# Fitting a Minibinder to a DUF3870 Domain-Containing Protein

How does a small protein grip a surface where acidic and basic side chains surround a few nonpolar ones? Charged groups are comfortable in water, and a binder must repay the cost of taking that water away. This is the problem posed by our target, a DUF3870 domain-containing protein from Clostridia.

The target sequence: MKGEGTISRTVFLAGHAVLPQGMAAKGLYEHIAIVVEIDKRYGVVIDARCTLVTDLANKVVQDLLRGYCIHDGVEEAIANVIERYHGAAKNAIIAALKDLYREYIKYKNTK

The starting minibinder, 63 residues long: SMLEELIAYMRQQIAELEKEGSFISLQKASQIKKILRLILSDPDFTSDEDVESMYMILSKILQ

Here is the predicted structure of the unmutated complex.
């Protein structure tokens, strides 16, 4: 009994961050979500996308994360964001990466 | 073997990326190097299915 063709060697995880500029004053918060497809064996990011940012910011996130081994933590990814991304969303991207790592650790711990 | 072919392919891709020398190419090379070290130190990475899955991962990284 095998050949469960629907069982994948990958998992999708997401990290989220909110930009609090004066509490509820925003009404409709801009949320940054980083969604990744991760190889289960080594924790390697296969693909990544930001759900609330422009095509250009999405490309930056993809370039940062494709091939990244999240199992090692997100410190190197954060350093690359600090170096390469000088836009207003920089801190939100960093927060979303930290949240993504927490989700990855939760995923690994519940198997 | 398929595993030996994969390792040779990964080493070739690393060399080509390092020759290109752009920031993105060097980042990809570094990432593939880390994956290669994981494969080489993993006694359980042996099946043709493991190798085929890694080719898929590499194709996404190299896009």
């Amino acid at each position: 009994m095998k050949g469960e063709g629907t069982i994948s060697r990958t998992v999708f995880l997401a990290g989220h961050a909110v930009l609090p500029q004066g509490m509820a004053a925003k009404g409709l918060y801009e949320h940054i979500a980083i969604v990744v497809e991760i190889d289960k064996r080594y924790g390697v990011v296969i693909d990544a996308r930001c759900t609330l940012v422009t095509d250009l910011a999405n490309k930056v996130v993809q370039d940062l994360l494709r091939g990244y081994c999240i199992h090692d933590g997100v410190e190197e990814a954060i350093a690359n964001v600090i170096e390469r991304y000088h836009g207003a969303a920089k801190n939100a991207i960093i927060a979303a990466l930290k949240d993504l790592y927490r989700e990855y650790i939760k995923y690994k711990n519940t198997k | 073997s398929m595993l030996e072919e994969l390792i040779a392919y990964m080493r070739q891709q690393i060399a080509e990326l390092e020759k290109e020398g752009s920031f993105i190419s060097l980042q990809k090379a570094s990432q593939i190097k880390k994956i290669l070290r994981l494969i080489l130190s993993d006694p359980d990475f042996t099946s043709d299915e493991d190798v085929e899955s890694m080719y898929m991962i590499l194709s996404k990284i190299l896009q």

All structures and effects on binding here are computed, not measured. Each design adds a mutation to the working design, the best so far, and is compared with it.

## 1. Aspartate 44 to glutamate

In the loop between the binder's second and third helices, Asp44 makes a backbone hydrogen bond to target Arg41. What does lengthening it to glutamate do?

Predicted affinity is essentially unchanged. Glu44 only grazes Arg41, which suggests that the original bond contributes little. We keep aspartate.

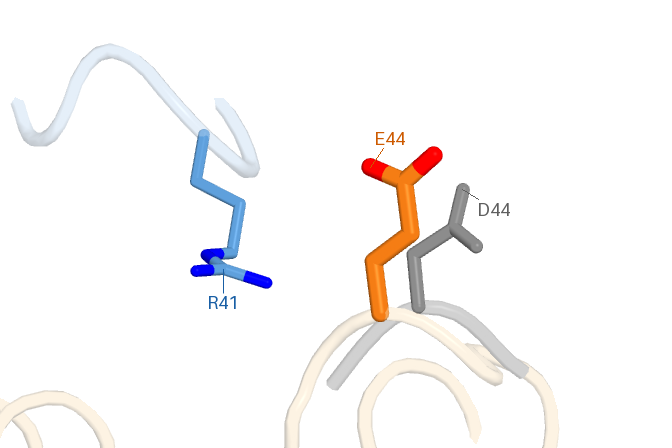
Binder aspartate 44 (gray) to glutamate (orange), beside target Arg41 (blue). Each close-up shows one of several predicted models, with close polar atoms joined by dashes; the text counts only contacts that most of the models share.

## 2. Lysine 34 to glutamate

Lys34, on the binder's second helix, forms a salt bridge with target Glu76. What if we reverse its charge?

The mutation is predicted to weaken binding. Glu34 touches target Cys69, but the bridge is gone and its carboxylate lies near target Asp72. Repulsion between the acids is a likely cause.

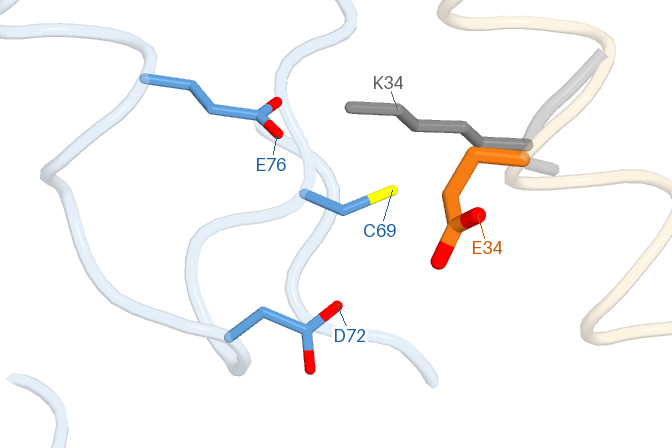
Lysine 34 to glutamate, with target Cys69, Asp72 and Glu76.

## 3. Glutamine 31 to valine

On the same helix, Gln31 rests against target Gly67. Would a compact, nonpolar valine suit this spot?

The predicted effect is negative. Val31 still meets Gly67, but binder Gln27 loses its hydrogen bond to the backbone of target Asp63, and binder Lys60 its salt bridge with target Asp47. A short side chain branching near the backbone may change how the binder sits.

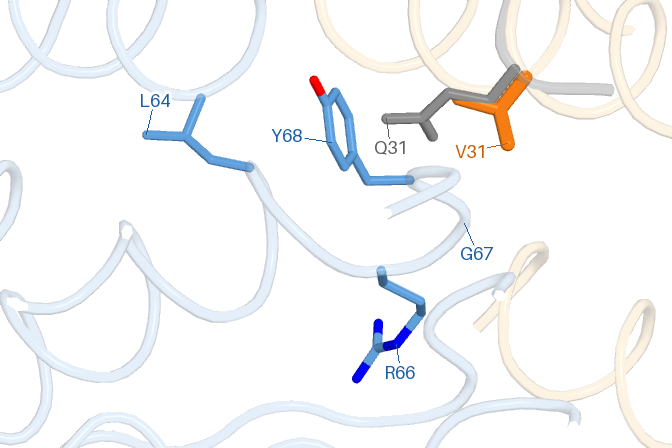
Glutamine 31 to valine, with target Leu64, Arg66, Gly67 and Tyr68.

## 4. Phenylalanine 45 to valine

Phe45, in the binder's loop, lies against target Arg41 and Tyr42. Can valine do the same job?

Predicted affinity is lower. Val45 hardly reaches either residue, so the broad ring probably covers surface that valine leaves exposed.

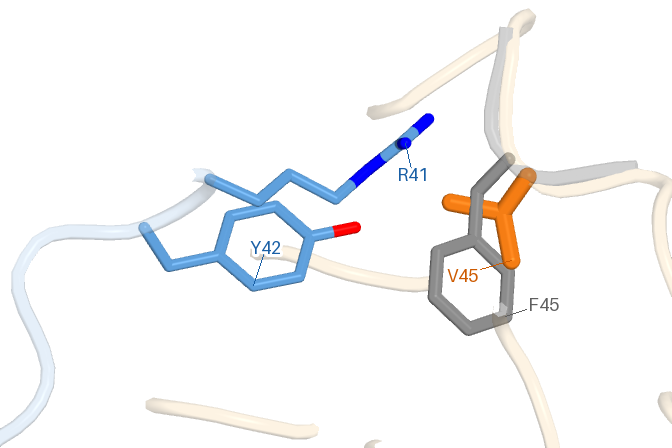
Phenylalanine 45 to valine, beside target Arg41 and Tyr42.

## 5. Lysine 60 to arginine

On the binder's third helix, Lys60 touches target Ile46 and pairs with target Asp47. What follows from spreading its charge over arginine's wider tip?

Predicted binding stays about the same. Arg60 keeps both contacts and adds a salt bridge to target Glu37, whose benefit may be offset by the cost of shedding water. Lysine stays.

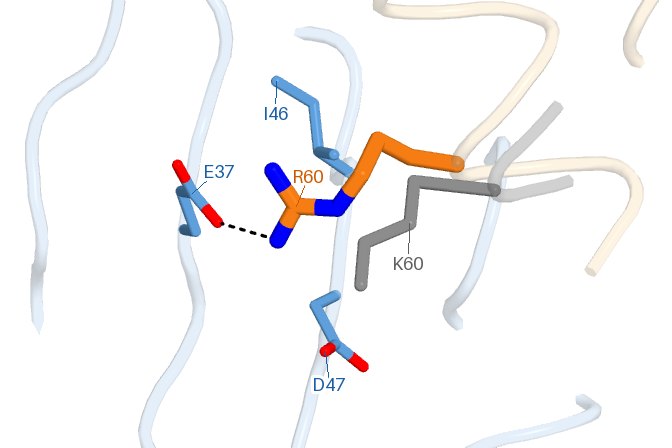
Lysine 60 to arginine, with target Glu37, Ile46 and Asp47.

## 6. Glutamine 63 to tryptophan

The binder's terminal Gln63 just brushes target Arg66. How does a large aromatic residue fare here?

Tryptophan is predicted to weaken binding. It remains just as loosely in touch with Arg66, and the contacts do not explain the loss.

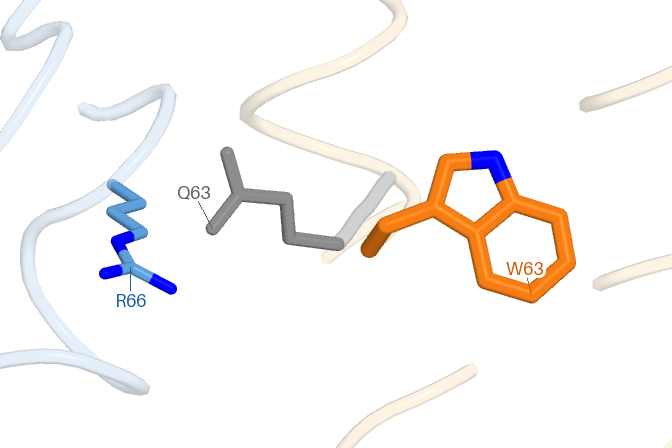
Glutamine 63 to tryptophan, near target Arg66.

## 7. Isoleucine 57 to valine

Ile57, on the binder's third helix, sits against target Asp39 and Ile46. Does removing one carbon matter?

It does, and the predicted effect is negative. Val57 keeps both neighbours, but binder Asp42 no longer rests against target Tyr42, and binder Lys60 loses its bridge to target Asp47. Isoleucine's extra bulk may help seat the wider interface.

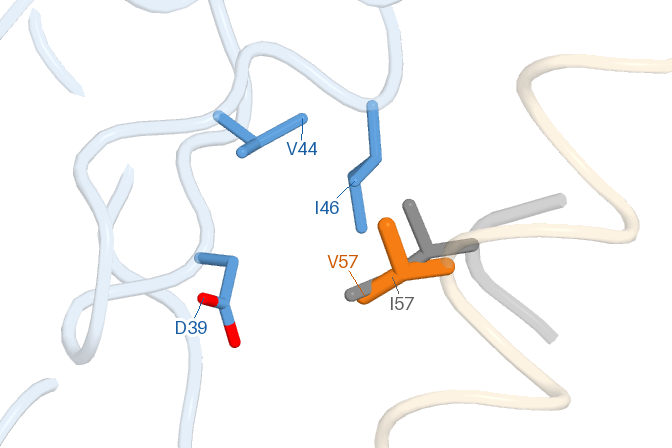
Isoleucine 57 to valine, with target Asp39, Val44 and Ile46.

## 8. Phenylalanine 23 to tyrosine

Phe23, on the binder's second helix, leans on target Arg84. What comes of adding a hydroxyl group?

Predicted affinity holds roughly level. Tyr23 hydrogen-bonds to target Asn80 and touches target Glu83 and Arg84, while binder Lys34 gains a bridge to target Asp72. The new polar contacts may merely replace bonds to water. We keep phenylalanine.

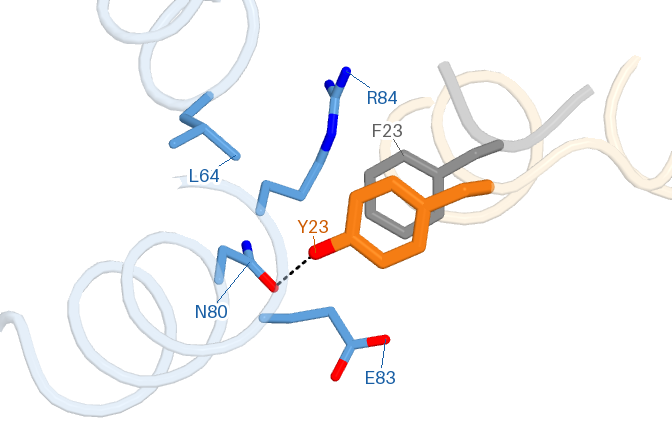
Phenylalanine 23 to tyrosine, with target Leu64, Asn80, Glu83 and Arg84.

## 9. Isoleucine 61 to leucine

Near the end of the binder's third helix, Ile61 meets target Gly67. Leucine has the same atoms, differently branched. Are the two interchangeable?

Leucine is predicted to weaken binding, although it reaches target Arg66 as well as Gly67. Isoleucine's shape may fit this target loop better, but the contacts alone give no reason.

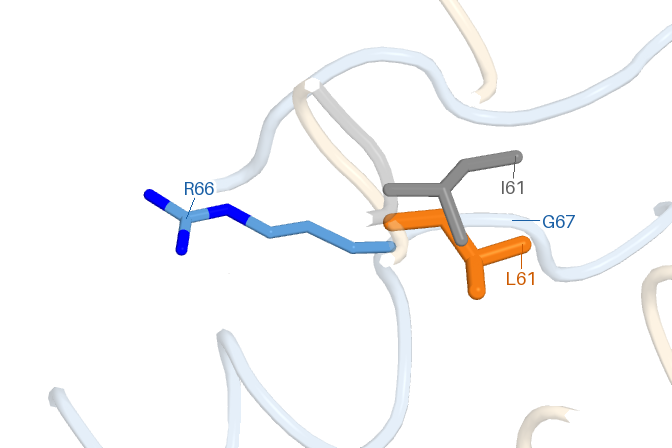
Isoleucine 61 to leucine, beside target Arg66 and Gly67.

## 10. Glutamine 31 to histidine

We return to binder Gln31 and its contact with target Gly67. What happens with a flat, polar ring?

The predicted effect is positive. His31 lies against both Gly67 and target Tyr68, plausibly covering more of that loop while staying compatible with its polar backbone. His31 joins the working design.

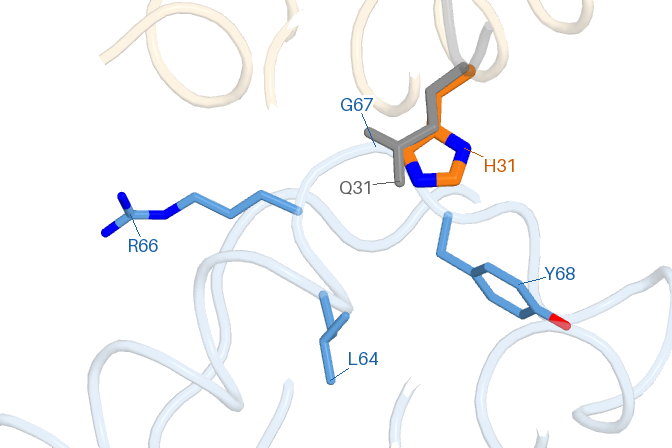
Glutamine 31 to histidine, with target Leu64, Arg66, Gly67 and Tyr68.

## 11. Leucine 38 to tyrosine

Leu38, on the binder's second helix, presses against target Tyr42. Would that ring prefer an aromatic partner?

Predicted affinity is lower. Tyr38 keeps the contact, reaches target Cys69 and His71, and hydrogen-bonds to target Asp72. These additions do not explain a loss, though accommodating the larger ring may cost more than they return.

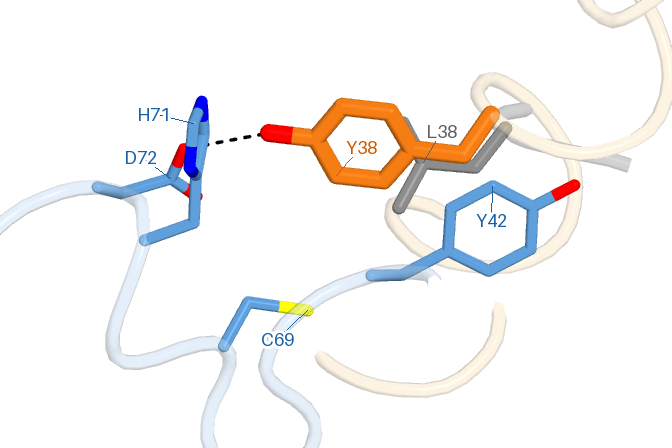
Leucine 38 to tyrosine, with target Tyr42, Cys69, His71 and Asp72.

## 12. Aspartate 42 to isoleucine

Asp42, in the binder's loop, forms a salt bridge with target Arg41 and both touches and hydrogen-bonds to target Tyr42. What if it becomes nonpolar?

The mutation is predicted to weaken binding greatly. Ile42 still touches Tyr42 but can make neither polar bond. Binder Ile39 also parts from Tyr42, and binder Phe45 from Arg41. New hydrogen bonds from binder His31, Asp50 and Ser53 do not compensate, suggesting that the carboxylate anchors this loop.

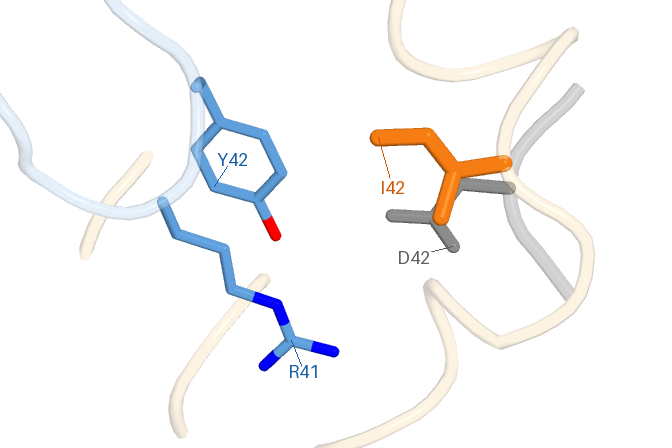
Aspartate 42 to isoleucine, beside target Arg41 and Tyr42.

## 13. Lysine 34 to asparagine

Binder Lys34 still pairs with target Glu76. How does a neutral amide compare?

The predicted effect is about neutral, and lysine stays. Asn34 trades the bridge for a hydrogen bond to target Asp72. Taken with the glutamate design, this suggests that positive charge is optional here while negative charge is costly.

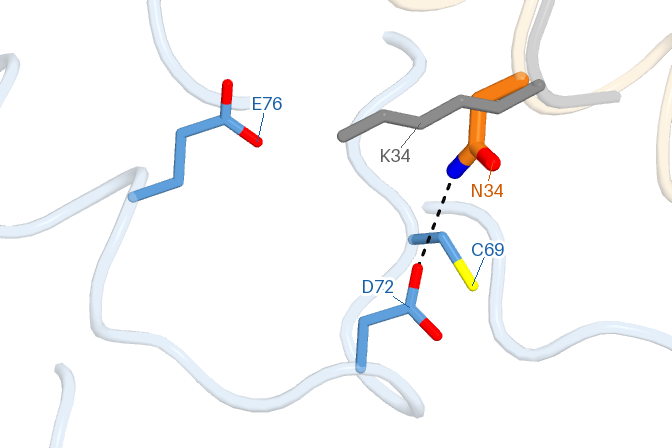
Lysine 34 to asparagine, with target Cys69, Asp72 and Glu76.

## 14. Aspartate 44 to glutamine

In the working design, Asp44 only skims target Arg41. Does removing its charge make a difference?

Predicted affinity hardly moves. Gln44 is similarly peripheral, so neither length nor charge seems important among the residues tried here. Aspartate remains.

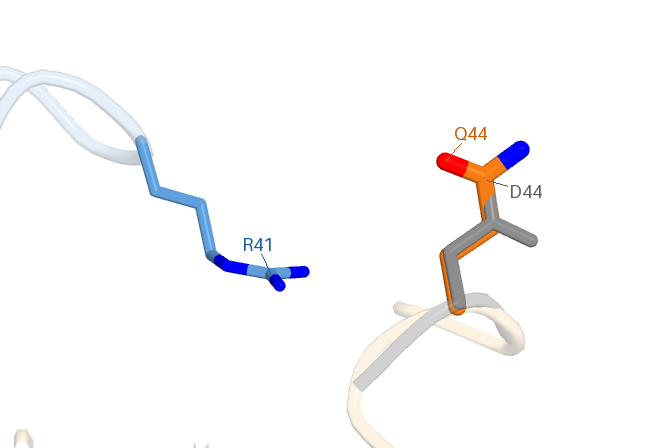
Aspartate 44 to glutamine, near target Arg41.

## 15. Serine 30 to lysine

Ser30, on the binder's second helix, has no lasting contact with the target. What does a long, basic side chain do here?

It is predicted to strengthen binding. Lys30 takes over the salt bridge with target Glu76, while binder Lys34 shifts to pair with target Asp72 and touch target Cys69. Giving each acid its own partner probably accounts for the gain. We carry Lys30 forward.

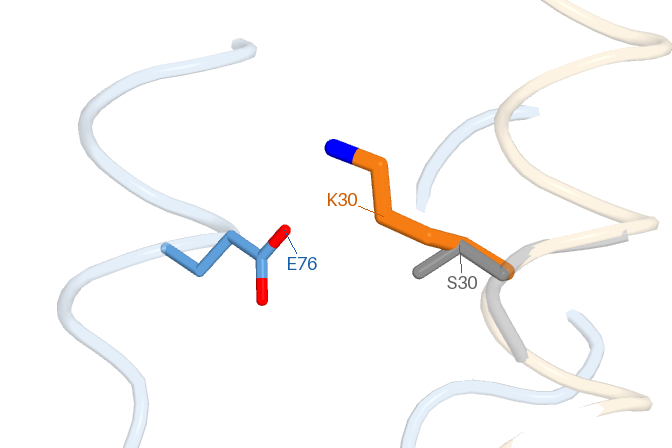
Serine 30 to lysine, beside target Glu76.

## 16. Serine 53 to phenylalanine

On the binder's third helix, Ser53 touches target Arg9. Is there room for a phenyl ring?

Apparently so, since predicted affinity is higher. Phe53 spreads across target Arg9, Thr10, Asp39 and Ile46. Binder Met56 now meets Ile46 too, although binder Ile39 leaves target Tyr42. The ring likely fills space that serine leaves open, and it enters the working design.

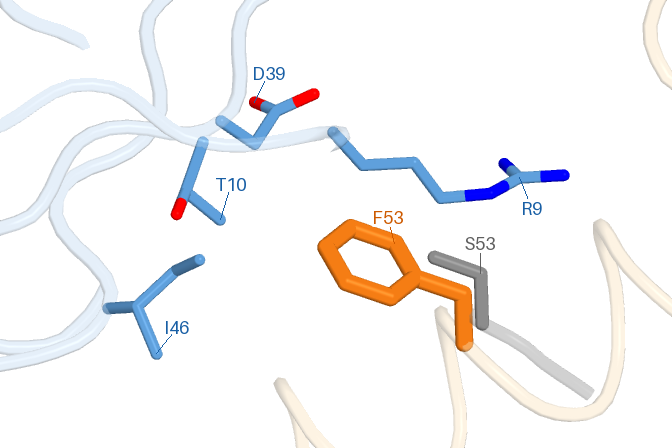
Serine 53 to phenylalanine, with target Arg9, Thr10, Asp39 and Ile46.

## 17. Leucine 38 to tryptophan

Binder Leu38 still lies against target Tyr42. Is there room for tryptophan's double ring?

The predicted effect is negative. Trp38 touches target Tyr42 and Cys69, and binder Ile39 regains Tyr42. However, binder Lys34 loses Cys69, and binder Asp44 loses the backbone hydrogen bond to target Arg41 that it makes in the working design. As with tyrosine, the ring may be too bulky.

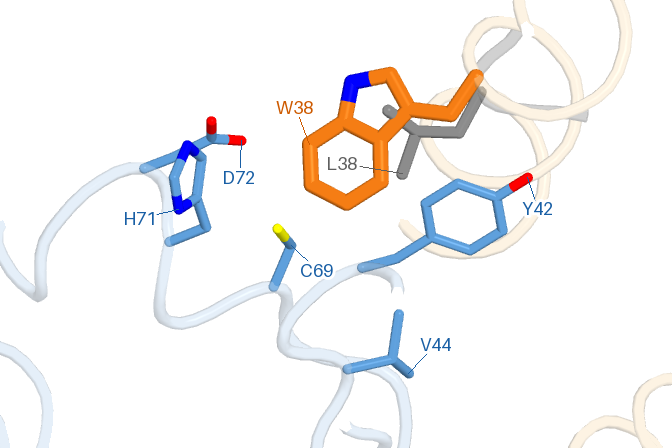
Leucine 38 to tryptophan, with target Tyr42, Val44, Cys69, His71 and Asp72.

## What does this target want from a binder?

The best overall is design 16, which combines glutamine 31 to histidine, serine 30 to lysine and serine 53 to phenylalanine. Its predicted binding is far stronger than the starting design's, and its interface is modelled with confidence.

Its sequence: SMLEELIAYMRQQIAELEKEGSFISLQKAKHIKKILRLILSDPDFTSDEDVEFMYMILSKILQ

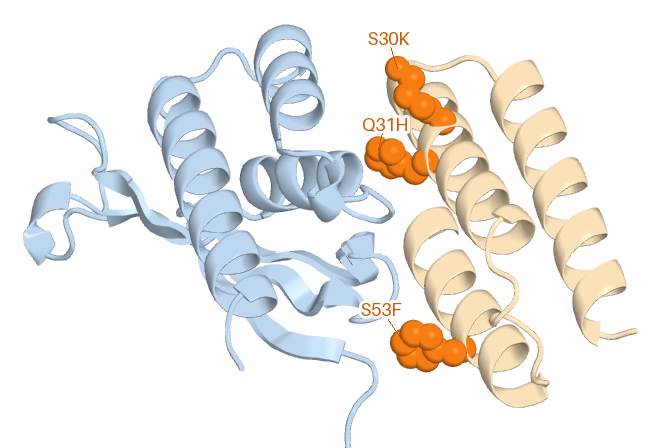
The final complex, with the target pale blue, the binder pale orange and the mutated side chains as orange spheres.

Around target Arg41 and Tyr42, the predictions favor a binder with aspartate at 42 for polar bonds, an aromatic ring at 45 and a modestly sized leucine at 38. Over target Asp39 and Ile46, they favor nonpolar bulk from binder Phe53 and Ile57. Beside target Gly67, they prefer the polar ring of binder His31 and the branching of binder Ile61. Facing target Glu76 and Asp72, they favor lysine at binder position 30 and a basic or neutral hydrogen-bond donor at 34.

Binder positions 23, 44 and 60 tolerate the similar residues tried. The predictions advise against an acid at 34, large rings at 38, tryptophan at 63, leucine at 61, valine at 31, 45 or 57, and above all trading the carboxylate of binder Asp42 for a nonpolar side chain.